User: What surface does this nanobody cover on its target, an HTH hxlR-type domain-containing protein from Actinomycetes?

Target: MPSMHQLCSGESPELFRSLMSRIGDKWTLLVIGVLGNDRLRFTEIADTIPGISRRMLTVTLRALERDGLLSRTVYAQVPPRVEYEVTDLGRSLQTVAFAVGDWVGDHQQTIVENRRSFDAAADPAGPGRQADEPSSGAQAR

Starting nanobody: QLQLVESGGGLVQAGGSMRLSCAASRNDKTRITGWHRQAPGKQRELVAKIWWGFTLYADSVKGRFTISRDNTKNTVYLQMNSLKVEDTAVYYCAAQDTDDGEQYWGQGTQVTVSS

Predicted complex (target, then binder):
């Protein structure tokens, strides 16, 4: 474990790597982005993110709460209502989520096209096979 | 100054359809995130969200409302079908500043559904 002195003096390599791993987890940026500035229940978040299991969402939400990136509020009702929202720190992370989403959106068609070209080159011997032509009407952005 | 401009509201008969749109005055610093509404005497509530292609709808509008984004115009739309009198409210466009995540609201557009 890092010494108390290292923690008091700022960053440690272990802490930095741990936070980078958290931010690089695919569910973290999706949850932070979906929340926006709204208060959402567990089921609303789960239903919005295709492919996330309840177990994985539970783990993700707890980790984000522990890091102070979101807060969990329990309303005293029957049954209790539980809502999640980003904190100010979590909102600063949303700027990273916006940038990642924009990059994916801007480049996903190019990446798909590159994958197709790579895959076609890996199997060029198929009889009667003809490489697809790129659309001449597409505009790069 | 960042401003959100809603359009498309008005009066419609129950069962009808209406489409709202929202655009931002500064496209490069703004992420339009969705729509909220506020009926007389009630709290503002989330209607629909869109983030990059993920969508979320309030239970009361699921299957009737569709949110979408036109990236070529940097505009977000709310298509409202099978409208009910209960949908009568002021509808607000919501957005975030992409540099700091700060929340912005439009001025609101009135939607009135008559029986």
């Amino acid at each position: 474990m890092p010494s108390m002195h290292q923690l008091c003096s700022g960053e440690s390599p272990e802490l930095f790597r741990s936070l980078m791993s958290r931010i690089g987890d695919k569910w973290t940026l999706l949850v932070i982005g979906v929340l926006g500035n709204d208060r959402l229940r567990f089921t609303e978040i789960a239903d919005t993110i295709p492919g996330i299991s309840r177990r994985m969402l539970t783990v993700t939400l707890r980790a984000l709460e522990r890091d102070g990136l979101l807060s969990r509020t329990v309303y005293a009702q029957v049954p209790p209502r539980v809502e999640y929202e980003v904190t100010d720190l979590g909102r600063s992370l949303q700027t990273v989520a916006f940038a990642v989403g924009d990059w994916v959106g801007d480049h996903q068609q190019t990446i798909v096209e590159n994958r197709r070209s790579f895959d076609a080159a890996a199997d060029p011997a198929g009889p009667g096979r003809q490489a697809d032509e790129p659309s001449s009407g597409a505009q790069a952005r | 100054q960042l401003q959100l401009v809603e359009s498309g509201g008005g009066l419609v008969q129950a069962g009808g359809s209406m489409r709202l749109s929202c655009a931002a005055s500064r496209n490069d610093k703004t992420r339009i995130t969705g729509w909220h509404r506020q009926a007389p005497g009630k709290q503002r509530e989330l209607v629909a969200k869109i983030w990059w292609g993920f969508t979320l709808y309030a239970d009361s509008v699921k299957g009737r409302f569709t949110i979408s984004r036109d990236n070529t115009k940097n505009t977000v739309y709310l298509q409202m079908n099978s409208l009910k009198v209960e949908d009568t409210a002021v509808y607000y466009c919501a957005a975030q500043d992409t540099d700091d995540g700060e929340q912005y609201w439009g001025q609101g557009t009135q939607v009135t559904v008559s029986s």

Reply: It covers helical surface around target L30, E44 and F98, plus loop residues including N37, D38 and R41. The binder's CDR2 supplies much of the hydrophobic contact, CDR1 and CDR3 meet target F98, and the framework pairs with charged loop residues. Numbering runs sequentially along each chain. All structures and binding changes here are computed, not measured.

User: Where does the variant with F to L at position 54 stand relative to the start?

Reply: Ahead in predicted binding, so it becomes the incumbent, the design that further mutations build on. This CDR2 residue keeps its contact with target P50 and gives up L30, while binder Q96 loses target G36. Leucine may fit more comfortably, but the contacts alone don't explain the gain.

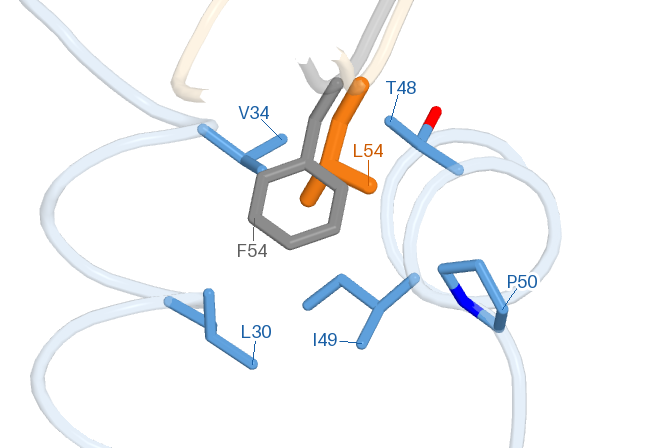
F to L at position 54, with the old side chain gray, the new one orange and target residues, including L30 and P50, blue. Each close-up shows one of several predicted models, with close polar atoms joined by dashes; the text follows the consensus of the predictions, so the two can differ.

User: Is the variant with Q to N at position 96 worse at binding than the incumbent?

Reply: No, it is predicted to be equivalent, so Q96 stays. The shorter CDR3 amide still meets target F98 and hydrogen-bonds to target N37 instead of Q94, though binder G101 loses its backbone bond to N37.

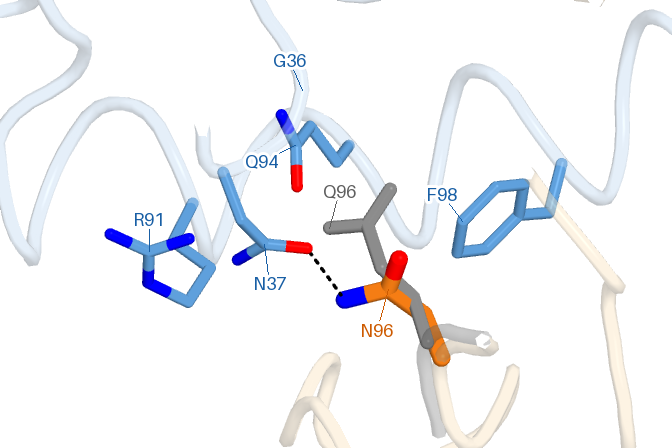
Q to N at position 96, with target N37, Q94 and F98.

User: Would D to T at position 100 make binding weaker or stronger?

Reply: Probably neither; the predictions are roughly equal, and D100 remains. Either side chain at this CDR3 position only grazes target R91 and T95.

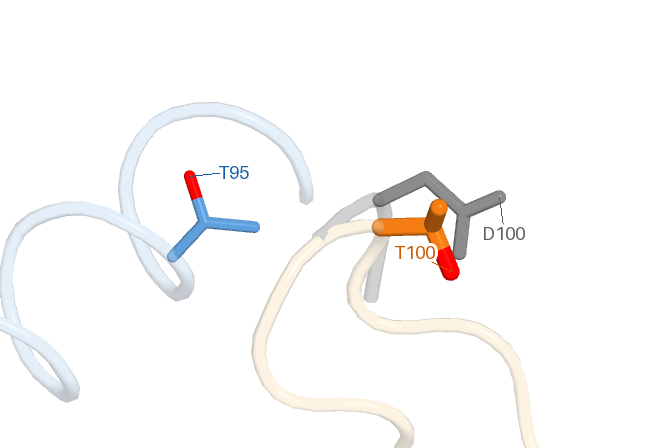
D to T at position 100, with target T95.

User: Does T to I at position 98 tend to improve or spoil binding?

Reply: It seems to do neither in the model, so it is dropped. Isoleucine in CDR3 rests against target F98 as threonine does, and binder Q96 regains target G36 without evident benefit.

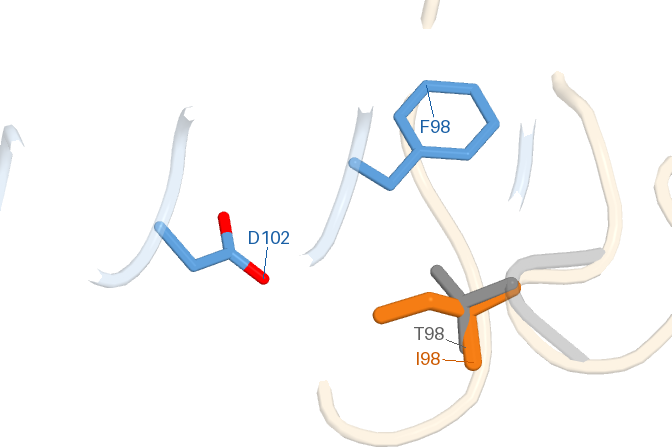
T to I at position 98, with target F98 and D102.

User: Assess whether T to V at position 98 is likely to gain or lose affinity.

Reply: Likely neither; predicted affinity holds, and T98 stays. Valine only brushes target T95 and F98, suggesting that close contact here is dispensable.

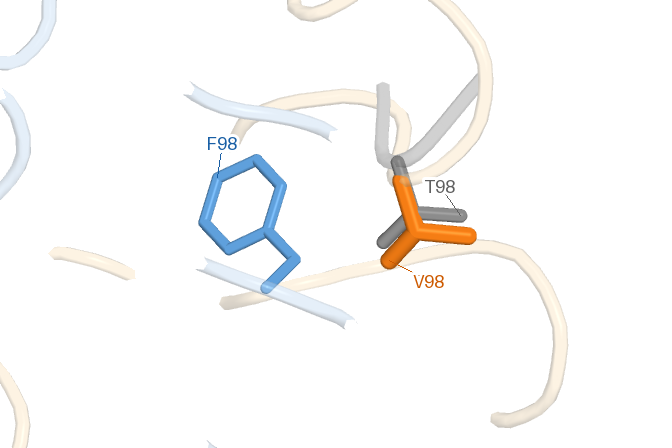
T to V at position 98, with target F98.

User: Does D to Y at position 100 compromise binding?

Reply: No, it is computed to match the incumbent, which stands. Even this large ring hardly reaches target R91 and T95. Binder Q96 picks up target G36, while binder T98 loses target F98.

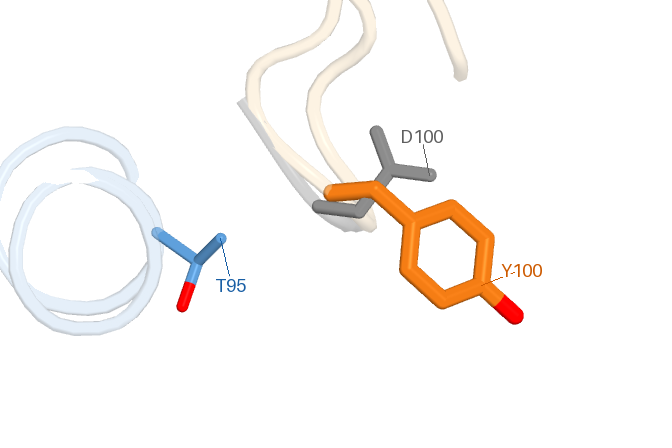
D to Y at position 100, with target T95.

User: Where does Q to L at position 96 place the design?

Reply: Behind the incumbent in predicted binding, so it is discarded. Leucine still touches target F98 but cannot hydrogen-bond to Q94. Binder W51 and W52 also lose target V34 and A97, respectively. Since asparagine is tolerated, a side chain able to hydrogen-bond probably matters here.

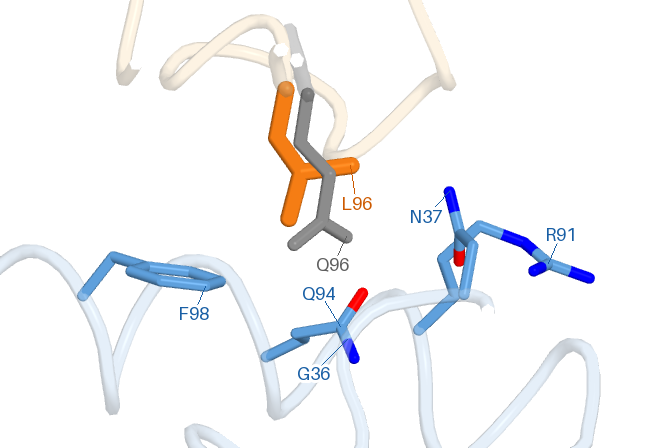
Q to L at position 96, with target N37, Q94 and F98.

User: Is the variant with W to V at position 51 a worse binder?

Reply: No, it is predicted to be better and becomes the incumbent, retaining L54. The CDR2 tryptophan lies against target G33, V34 and A97, whereas valine only skims G33 and F98. Neighbouring binder W52 now settles against target G33 and F98, so removing one bulky ring may let the other seat better. Binder Q96 also gains target G36, and binder T98 loses target F98.

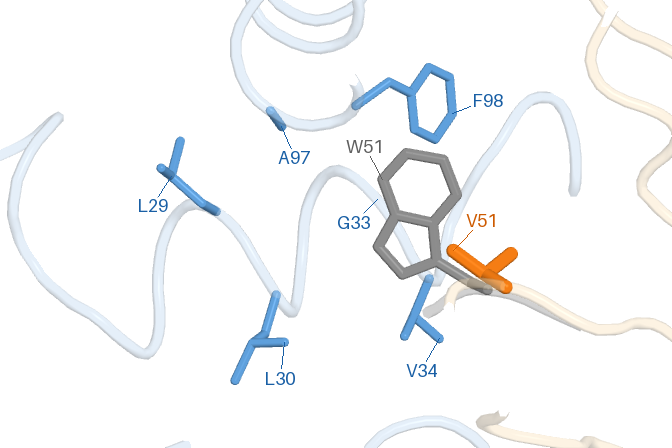
W to V at position 51, with target G33, V34, A97 and F98.

User: Would the variant with D to E at position 99 bind more weakly or more strongly?

Reply: Roughly equally, by prediction, so D99 stays. Despite its extra length, glutamate at this CDR3 position scarcely reaches target T95, just like aspartate.

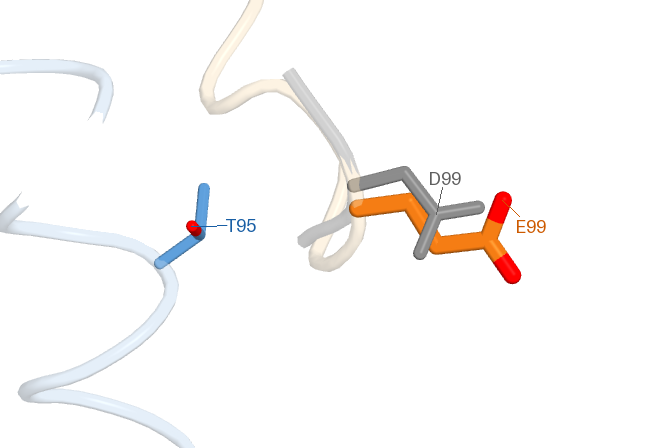
D to E at position 99, with target T95.

User: Does T to K at position 98 improve binding or spoil it?

Reply: Neither is expected, and the mutation is left behind. Threonine now only grazes target T95, and lysine adds a faint touch on D102 without a salt bridge. Binder V51 gains target G33, while binder Q96 loses target G36 and F98.

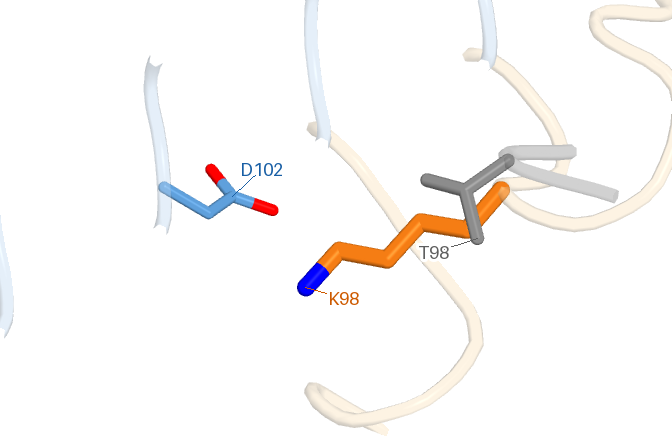
T to K at position 98, with target D102.

User: Is D to N at position 99 likely to gain or lose affinity?

Reply: Modelled affinity holds, and the incumbent is unchanged. Both residues have only marginal contact with target T95, so the charge appears unimportant.

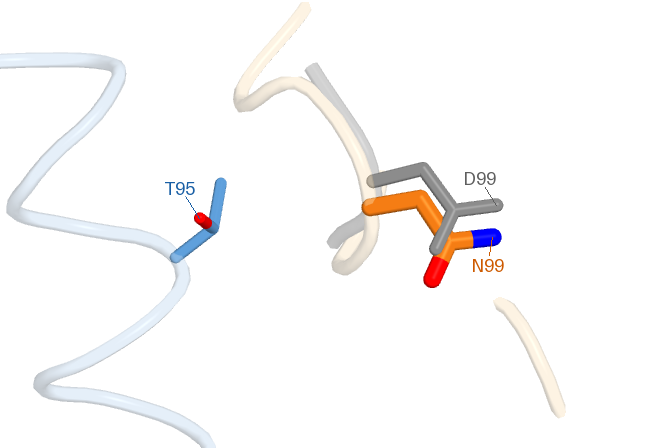
D to N at position 99, with target T95.

User: Does L to Q at position 56 compromise binding?

Reply: Yes, predicted binding is far worse, so L56 stays. This CDR2 leucine nestles against target L40, E44 and T48, and glutamine loses the E44 contact. The nonpolar parts of those side chains probably suit leucine, whereas an amide would shed water without gaining a hydrogen bond.

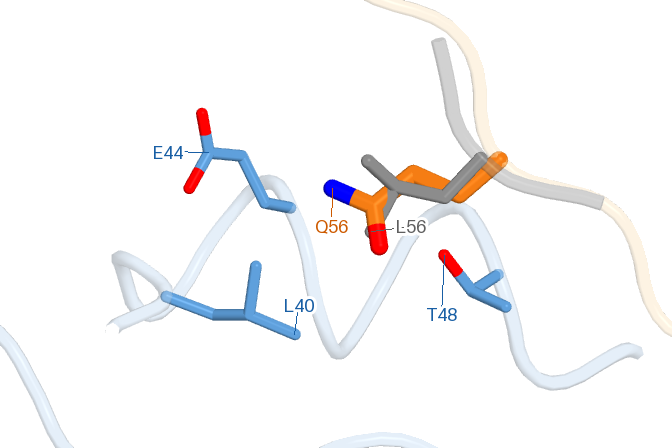
L to Q at position 56, with target L40, E44 and T48.

User: Where does Q to N at position 96 stand now that the binder carries V51?

Reply: Level with the incumbent in the predictions, so Q96 is kept. Glutamine touches target G36, N37 and F98 and bonds to Q94. Asparagine trades these for a hydrogen bond to N37, which apparently compensates.

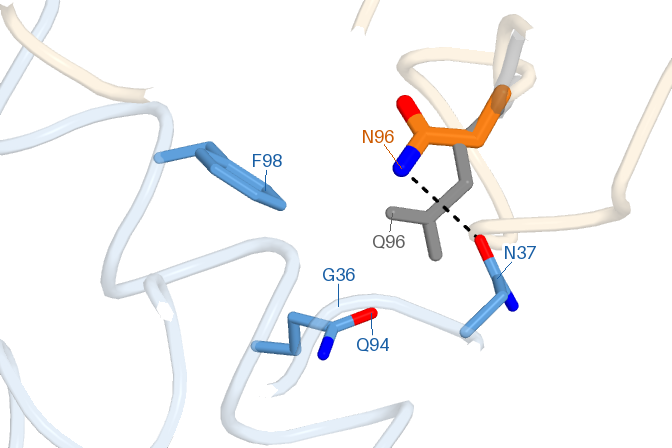
Q to N at position 96, with target G36, N37, Q94 and F98.

User: Is the variant with W to I at position 52 worse at binding?

Reply: Yes, it is predicted to be much worse, and W52 remains. Tryptophan spans target L29, L30, G33, A97, F98 and G101, while isoleucine reaches only L30, G33 and F98. Binder L56 also loses target E44. The target's glycines and alanine likely leave a shallow hollow that a broad ring fills better than a short, branched chain.

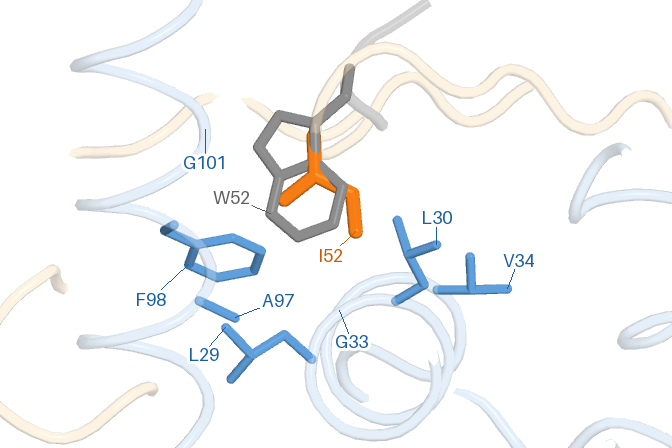
W to I at position 52, with target L29, L30, G33, A97, F98 and G101.

User: Would G to T at position 101 of the binder weaken or strengthen binding?

Reply: Probably neither; computed binding is about equal, so glycine stays. Threonine keeps the CDR3 backbone bond to target N37, adds hydrogen bonds to R91 and touches Q94. The new bonds may merely replace bonds to water.

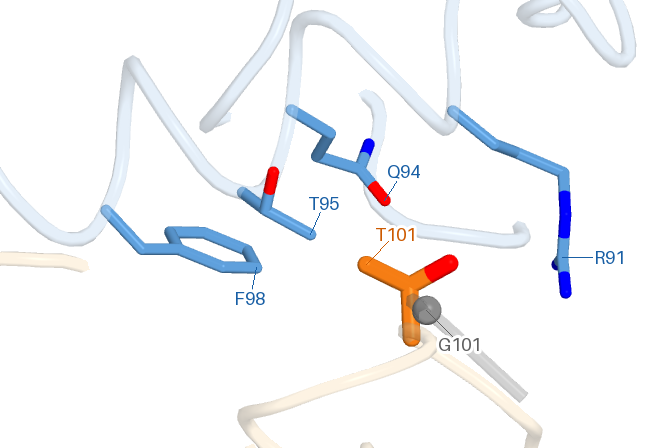
G to T at position 101, with target R91 and Q94.

User: Does R to K at position 31 tend to help or harm binding?

Reply: It seems to do neither in the prediction, and R31 is retained. Both CDR1 side chains lean on target F98 and form a salt bridge with D102, so either long, positive residue appears to serve.

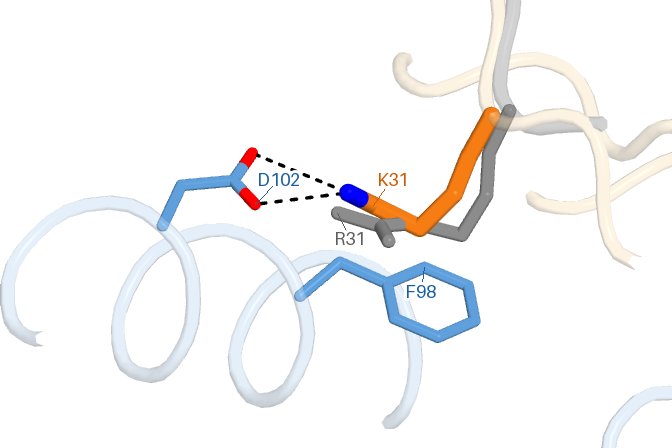
R to K at position 31, with target F98 and D102.

User: Which design is best overall?

Reply: The one combining F to L at position 54 with W to V at position 51. It is predicted to bind far better than the start, with moderate confidence in the modelled interface.

Final nanobody: QLQLVESGGGLVQAGGSMRLSCAASRNDKTRITGWHRQAPGKQRELVAKIVWGLTLYADSVKGRFTISRDNTKNTVYLQMNSLKVEDTAVYYCAAQDTDDGEQYWGQGTQVTVSS

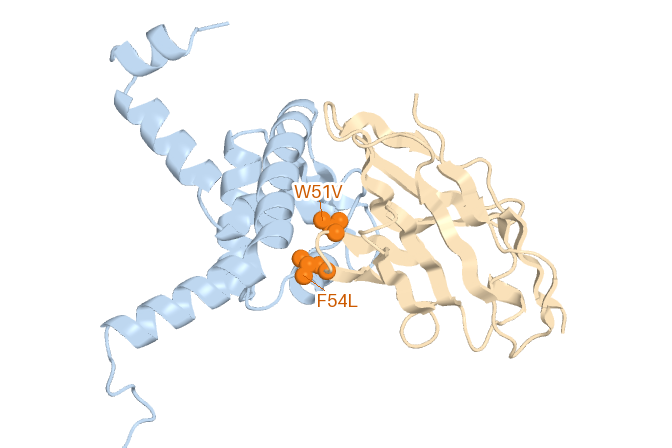
The final complex, with the target pale blue, the binder pale orange and its changed side chains, V51 and L54, as orange spheres.

User: What does this target want from a binder?

Reply: The predictions favor a hydrophobic CDR2, with a broad ring at position 52 over target G33, A97 and F98, and leucine at 56 against target L40, E44 and T48. Nearby, smaller aliphatic residues fare better than the starting aromatics at 51 and 54. Binder position 96 suits a hydrogen-bonding amide, and 31 accepts arginine or lysine opposite target D102.

Binder H36, K49, D59 and Q103 make polar links to the target stretch from V34 to R41, though no variant tests their importance. The mutations tried at binder positions 98 to 101 make little predicted difference. The changes to avoid are shrinking W52, making L56 polar and replacing the amide at 96 with a hydrocarbon.